Target, a CHRD domain-containing protein from Acetobacteraceae (possibly one domain of it): MPLSGAQQVPPLQIPGGGTAKLTYDPSTRVVTWSITYSGLSSPVTMAHFHGPVPEGKNAPVVLWLTKRNELGPSPITGRATLTPAQAEQFTKGLWYVNVHTQDNPAGEIRGQVVWPKA

Starting antibody Fv: VH: QVQLVESGGGLVKPGGSLRLSCVSSGFDSTNFLISWVRQAPGGGLEWVANIYLSEGLEYYVDSVKGRFTSSRDNTKNSLFLQLNSLRAEDTGIYYCTRINSRKFNWGQGTLVTVSS VL: DVVLTQSPLSLPVILGQPASISCRSSQSPPESLAALFMNWFQQRPGQSPRRLIYKASNRDSGVPERFSGSGSGTDFTLEISRVEAEDVGIYYCMQNLADSWTFGQGTKVEIK

Modelled complex:
Amino acid sequence: MPLSGAQQVPPLQIPGGGTAKLTYDPSTRVVTWSITYSGLSSPVTMAHFHGPVPEGKNAPVVLWLTKRNELGPSPITGRATLTPAQAEQFTKGLWYVNVHTQDNPAGEIRGQVVWPKA
Amino acid sequence: QVQLVESGGGLVKPGGSLRLSCVSSGFDSTNFLISWVRQAPGGGLEWVANIYLSEGLEYYVDSVKGRFTSSRDNTKNSLFLQLNSLRAEDTGIYYCTRINSRKFNWGQGTLVTVSS
Amino acid sequence: DVVLTQSPLSLPVILGQPASISCRSSQSPPESLAALFMNWFQQRPGQSPRRLIYKASNRDSGVPERFSGSGSGTDFTLEISRVEAEDVGIYYCMQNLADSWTFGQGTKVEIK
């Protein structure tokens, strides 16, 4: 799924972007992520899943994608087991990925979780 | 044109409370980091808090943890910093700041005086 | 916890002469990325601070070329190549991590 400044709320006009590659196993509720990015304005400081909201709205942090206070090198990788409530939100596309940078501490690139139907 | 305006400072006795406000003109309620920095009279700058409005994340300097909290008016572009159990060492000018799109904005500050 | 130590704390200068301010971070490697978070601020008398330098060496928008920053690892420097009367004030180094900020003690620059 693409990550861009245009998906921020309000949108940012920035040259950088990224991609979030997500896997999810419904039987175990394990999500994995690999987030790549380039051309950002400043170093990445944090990355999270946020929700539950539809596209175009802002929401609180629901899951950290980076370690606390650790710079998140590209790629940012990890895994977590979701609670049943989290899994429902995730599979309904109510979460988004947000990548925060030093110059855009509330977020620079963003993408809504889309669970492909094929 | 973006401006940050602090208000709510004043004179209060030790143990008292004040509610500071930070208003960002020209913006709706959006995904910002609002930070608070204070400066004692004749002193240096001291970081107080980082408030990630949409994320619901709040970080405070150790000397104010448990005494200072933040809140937001959902109908206004206002962030509040509640200062409780104030001490003499909390005296100073309180600035709100904002970083967005490589801009680092400061308000003009609001004076908090804690004195018997 | 990061501590930033500035030197000197008081810097009397002659108009038109260079000035130099040091900032040392208590963080060591792997904090070699500390430069990416190192900022310099100027506070003129009676005014709010403004940022001069970010990422250790980049001038912020509208900052005169006489200001320059350098450094790496734990040691950073702000230089003013030719001090002007408007440069009087207090200068702070600062690191802005996501969950906390740290300021140096400040260096007061005065014209002799």

The site spans strands carrying Met46, His50 and Trp64 and several loops, including Gln102 to Gly107. Binder residues are marked HC (heavy chain) or LC (light chain); unmarked residues are the target's. Numbering runs sequentially along each chain. All structures are computed, and each mutation's effect is inferred from the predicted interface rather than measured.

## Trial 1

What happens when HC leucine 57 to tyrosine is combined with HC serine 101 to glycine? The variant is predicted to bind more weakly than the starting design. HC Leu57 rests against Val61 and Trp64, while HC Ser101 grazes Asp103 and Asn104. Tyrosine adds bulk and glycine loosens the backbone, but the variant cannot be placed reliably, so neither explanation is established.

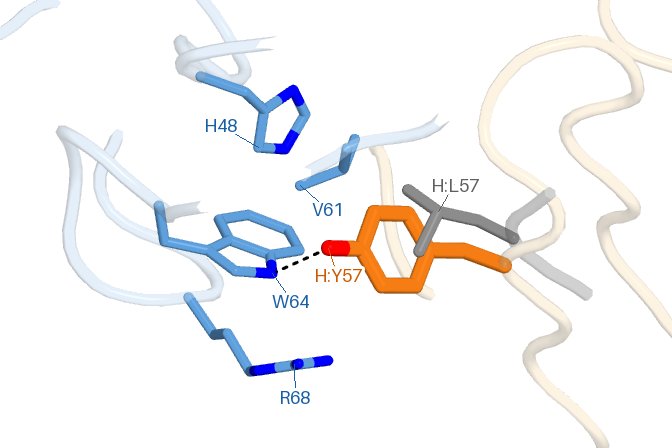
HC leucine 57 to tyrosine near Val61 and Trp64, with the old side chain gray, the new one orange and target residues blue. These views use one predicted model apiece and draw its polar contacts as dashes; a bond that most other predictions lack is treated as absent in the text.

## Trial 2

What does HC asparagine 31 to lysine do? Binding is predicted to weaken. HC Asn31 touches Ala106 and hydrogen-bonds to its backbone. A long, charged lysine may be unable to copy this short-range contact, though its position is uncertain.

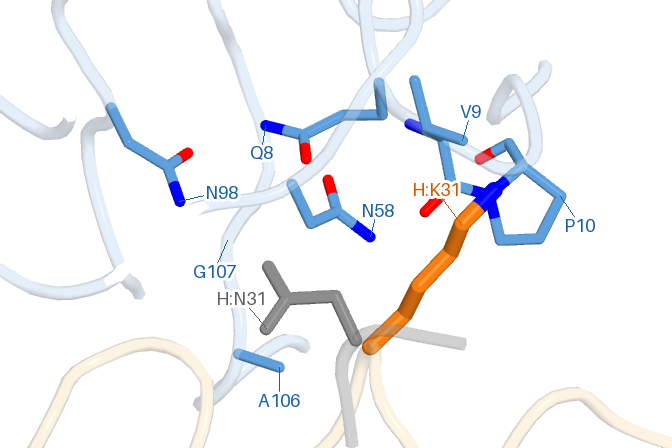
HC asparagine 31 to lysine, overlaid on the earlier pose, near Val9 and Ala106.

## Trial 3

How does HC isoleucine 99 to proline fare? It is predicted to bind more weakly. HC Ile99 lies against Asp103 and Pro105. Proline shortens the side chain and constrains the backbone, possibly reshaping CDR-H3, but no dependable pose emerges to confirm this.

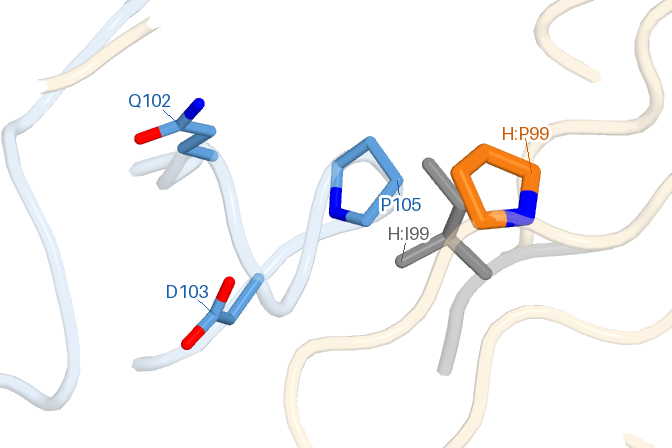
HC isoleucine 99 to proline, overlaid on the earlier pose, near Asp103 and Pro105.

## Trial 4

What follows from HC arginine 102 to lysine? Predicted binding is about the same, and the starting design stays. HC Arg102 leans on Asp103, whereas lysine keeps the charge but finds no lasting partner. That arginine contact apparently contributes little.

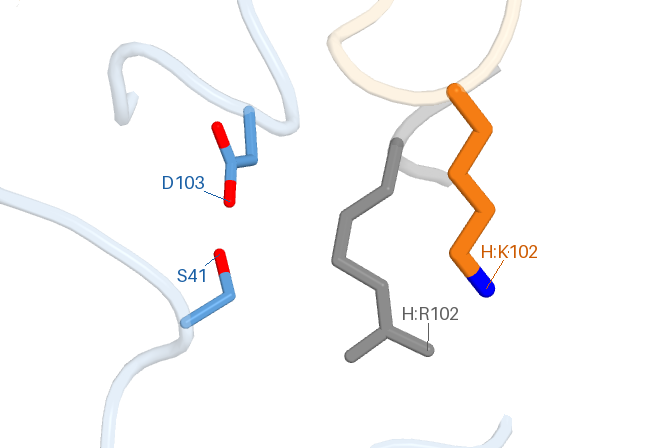
HC arginine 102 to lysine near Ser41 and Asp103.

## Trial 5

What is the effect of HC asparagine 100 to glutamine? The variant is predicted to bind much more tightly and becomes the best design so far. HC Asn100 only brushes Asp103. Glutamine, one carbon longer, nestles against Asn104 and Ala106 and hydrogen-bonds to Asn104 and the backbone of Ala106 and Gly107. The extra reach probably brings its amide to partners that asparagine misses. Elsewhere, HC Leu57 gains contact with Met46, and LC Asp99 with Arg68.

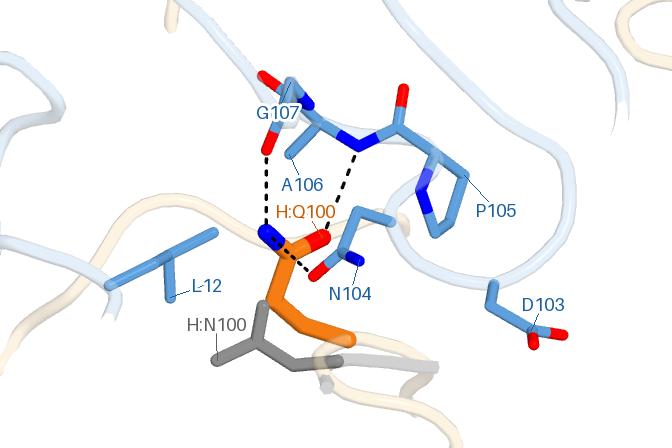
HC asparagine 100 to glutamine near Asn104, Ala106 and Gly107.

## Trial 6

What comes of HC asparagine 31 to isoleucine with HC serine 54 to arginine? This pair is predicted to bind much more weakly than the best design so far. HC Ile31 lacks the asparagine's contact with Ala106. HC Arg54 keeps the serine's contact with Asn58 and adds hydrogen bonds to it and the Ala106 backbone, but brings positive charge near Arg110. Neighboring CDR-H2 residues lose contacts with Val61 and Pro105. Repulsion and poorer packing may outweigh the new bonds, though the mutations cannot be separated.

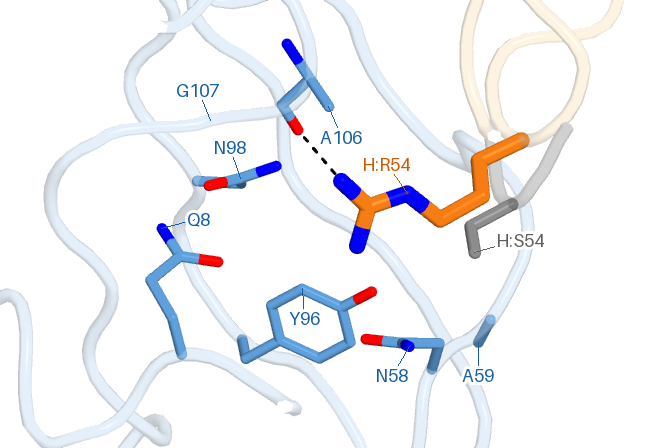
HC serine 54 to arginine near Asn58 and Ala106.

## Trial 7

How do HC glutamate 55 to aspartate and LC leucine 36 to tyrosine work together? The pair is predicted to bind more tightly, and both are carried forward. HC Asp55 retains the glutamate's contact with His50 and its backbone hydrogen bond to Val61, but no longer packs against Val61 or His100. LC Tyr36, like leucine, touches Pro43 and bonds through its backbone to Gln102. Aromatic rings often suit proline, but the contacts do not explain the gain or show which mutation supplies it.

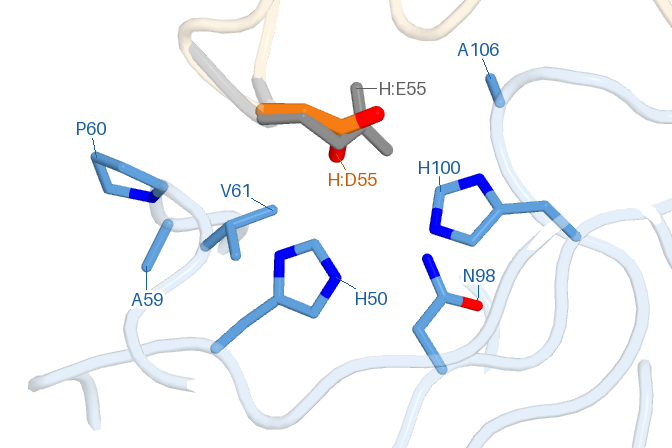
HC glutamate 55 to aspartate near His50, Val61 and His100.

## Trial 8

Does HC phenylalanine 32 to tyrosine matter? Predicted binding is essentially unchanged, so the mutation is not kept. Either ring just skims Ala106, and the added hydroxyl finds no target partner. HC Ser54 loses contact with Asn58 at no evident cost.

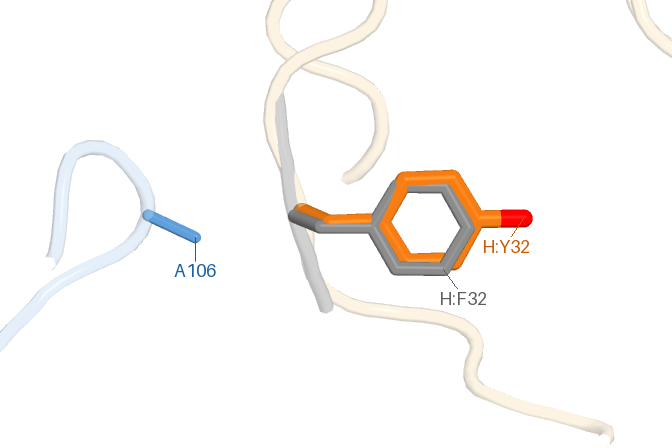
HC phenylalanine 32 to tyrosine near Ala106.

## Trial 9

What results from HC aspartate 55 to glutamate plus LC aspartate 99 to phenylalanine? The design is predicted to bind much more weakly, and its pose shifts. HC Glu55 leaves His50 and Val61 for Met46, His48 and Trp64. LC Phe99 gives up a salt bridge with Arg68 and settles against Thr45, Asn69 and Glu70. Since earlier designs hold the original pose with HC Glu55, the lost salt bridge is a plausible cause, but it is not tested alone.

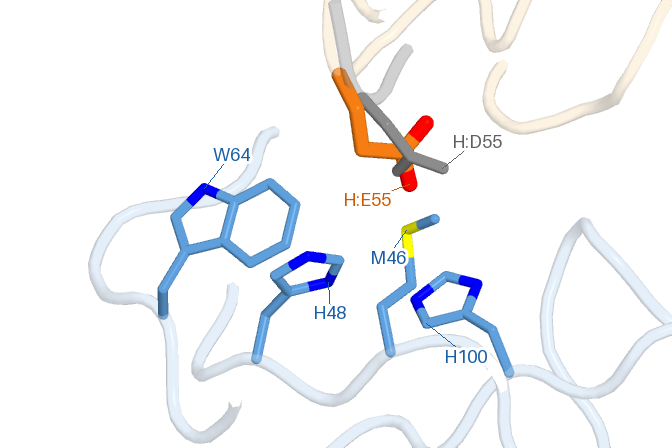
HC aspartate 55 to glutamate, with the old binder overlaid on the new pose, near Met46, His48 and Trp64.

## Trial 10

Where does HC leucine 57 to methionine lead? The variant is predicted to bind more weakly. Methionine keeps the leucine's contacts with Met46, Val61 and Trp64 and adds His48, so lost contacts are not the explanation. Compact, branched leucine may fit this hydrophobic patch better than a longer, more flexible chain.

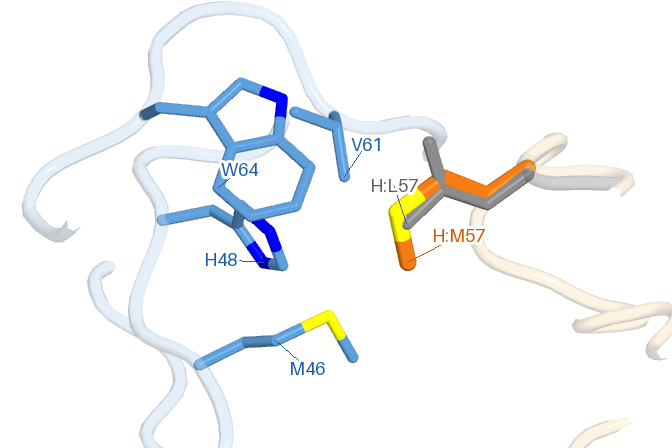
HC leucine 57 to methionine near Met46, His48, Val61 and Trp64.

## Trial 11

What about LC asparagine 39 to glycine? Predicted binding holds roughly level, and the best design so far stands. LC Asn39 only grazes Gln102, and glycine makes no lasting contact, suggesting that this side chain adds little to the interface.

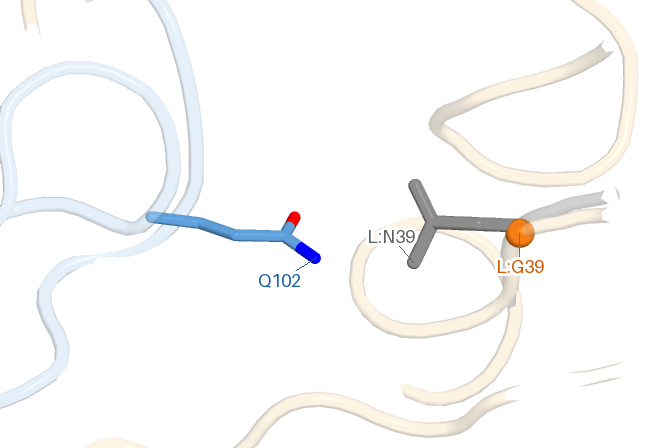
LC asparagine 39 to glycine near Gln102.

## Trial 12

What do LC leucine 97 to tyrosine and LC alanine 98 to asparagine do? The pair is predicted to bind about as tightly as the best design so far and is set aside. LC Tyr97 touches Leu71 instead of Asn69. LC Asn98 loses the alanine's Met46 contact and backbone bond to Asn69, and merely brushes Thr45. Gains elsewhere may compensate: HC Ser101 bonds to Asn104, LC Leu33 meets Pro43, and LC Lys55 forms a salt bridge with Asp103.

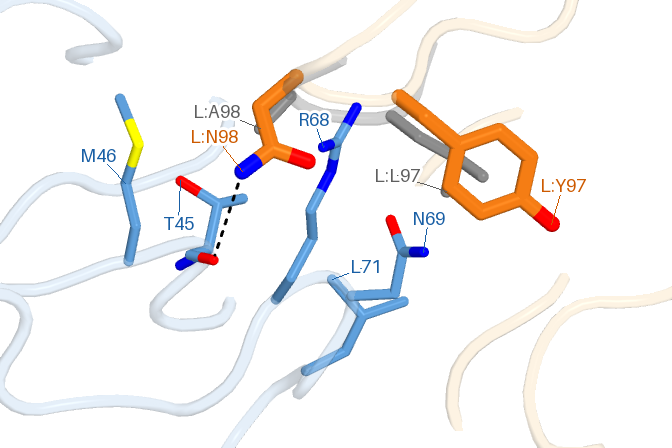
LC leucine 97 to tyrosine and LC alanine 98 to asparagine near Thr45, Met46, Asn69 and Leu71.

## Trial 13

How does the design respond to HC arginine 102 to asparagine? It is predicted to bind more tightly and becomes the best design so far. Asparagine keeps the packing and backbone hydrogen bond with Asp103, but gives up the arginine's salt bridge there and its bond to the Ser41 backbone. LC Lys55 now pairs with Asp103, and HC Ser101 bonds to Asn104. A smaller, neutral residue may ease crowding of positive charges around Asp103. However, the same new contacts appear in trial 12 without a net gain, so they may not be the whole explanation.

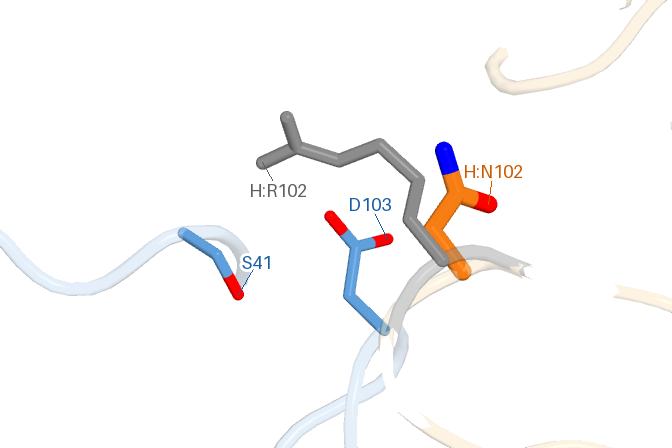
HC arginine 102 to asparagine near Ser41 and Asp103.

## Trial 14

What changes with HC tyrosine 59 to methionine? Binding is predicted to be weaker. HC Tyr59 lightly touches Met46 and Trp64, while methionine reaches only Met46, and HC Asn31 loses its packing against Ala106. These small differences explain little; the ring may help support CDR-H2.

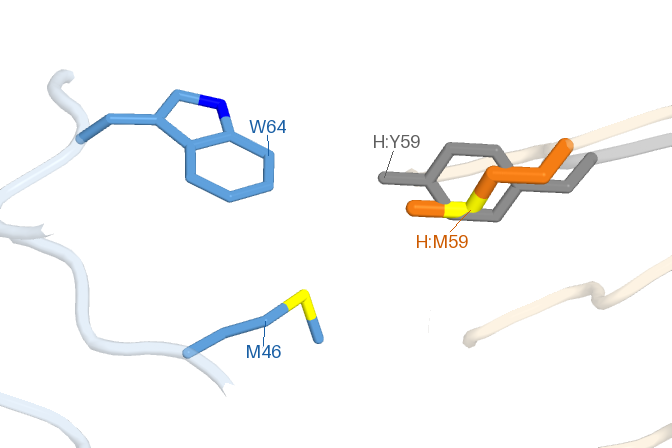
HC tyrosine 59 to methionine near Met46 and Trp64.

## Trial 15

How does HC tyrosine 52 to alanine fare alongside LC proline 30 to alanine? The variant is predicted to bind much more weakly. HC Tyr52 spans Met46 and Pro105, whereas LC Pro30 only skims Leu71. Removing the large ring is the likelier cause, but losing proline could also loosen CDR-L1, and the new pose is too uncertain to decide.

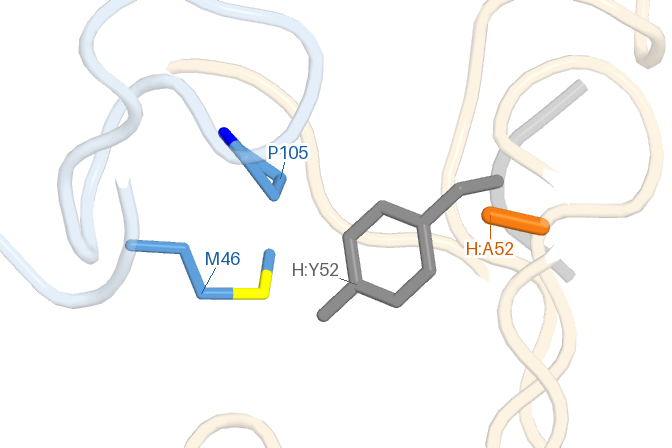
HC tyrosine 52 to alanine near Met46 and Pro105.

## Trial 16

What is the outcome of HC phenylalanine 27 to tyrosine? Predicted binding hardly moves, and the mutation is not adopted. Neither residue stays in contact with the target, so the hydroxyl probably has nothing there to engage.

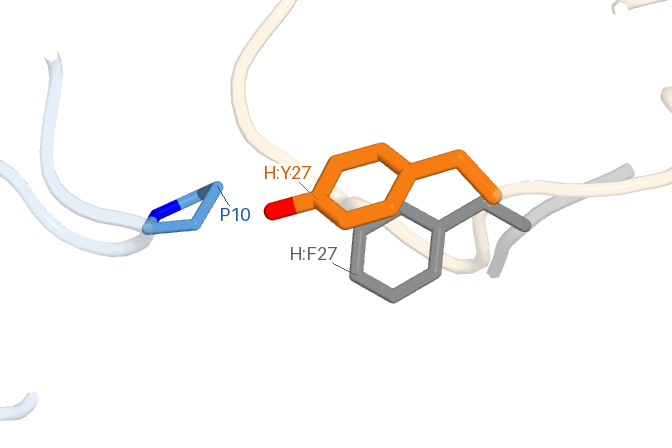
HC phenylalanine 27 to tyrosine, with Pro10 shown.

## Trial 17

What happens with HC tyrosine 52 to arginine and HC asparagine 102 to arginine? Together they are predicted to bind much more weakly. HC Arg52 trades the ring's packing on Met46 and Pro105 for hydrogen bonds to His100 and the Pro105 backbone. HC Arg102 loses hold of Asp103, and CDR-H2 loses contacts with Val61. Undoing trial 13 probably accounts for part of the drop, and placing a charge beside a hydrophobic patch may add to it.

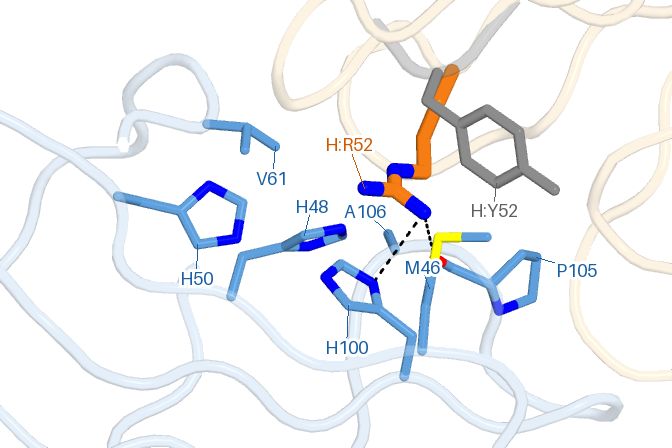
HC tyrosine 52 to arginine near Met46, His100 and Pro105.

## The resulting design

The best design overall comes from trial 13 and carries HC Asp55, HC Gln100, HC Asn102 and LC Tyr36. Its interface is modelled with confidence, and it is predicted to bind much more tightly than the starting design.

Its sequence: VH: QVQLVESGGGLVKPGGSLRLSCVSSGFDSTNFLISWVRQAPGGGLEWVANIYLSDGLEYYVDSVKGRFTSSRDNTKNSLFLQLNSLRAEDTGIYYCTRIQSNKFNWGQGTLVTVSS VL: DVVLTQSPLSLPVILGQPASISCRSSQSPPESLAAYFMNWFQQRPGQSPRRLIYKASNRDSGVPERFSGSGSGTDFTLEISRVEAEDVGIYYCMQNLADSWTFGQGTKVEIK

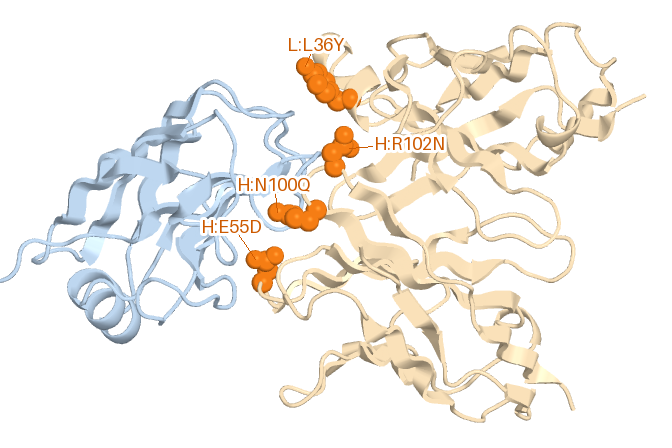
The final complex, with the target pale blue, the binder pale orange and side chains that differ from the start as orange spheres.

The predictions favor neutral hydrogen-bonding side chains along the target's loop from Gln102 to Gly107: above all glutamine at HC 100, with asparagine at HC 31 and HC 102. They favor close hydrophobic packing on Met46, Val61, Trp64 and Pro105, supplied by HC Tyr52, HC Leu57 and HC Ile99, with HC Tyr59 alongside. HC Asp55 by His50 and LC Tyr36 on Pro43 are supported only as a pair. Salt bridges from LC Lys55 to Asp103 and LC Asp99 to Arg68 complete the interface, though neither is tested alone.

The predictions argue against lysine at HC 31, proline at HC 99, methionine at HC 57 or HC 59, and a long positive side chain at HC 102. On evidence from paired mutations, they also discourage removing the HC 52 ring, replacing the LC 99 acid, or placing positive charge near Arg110.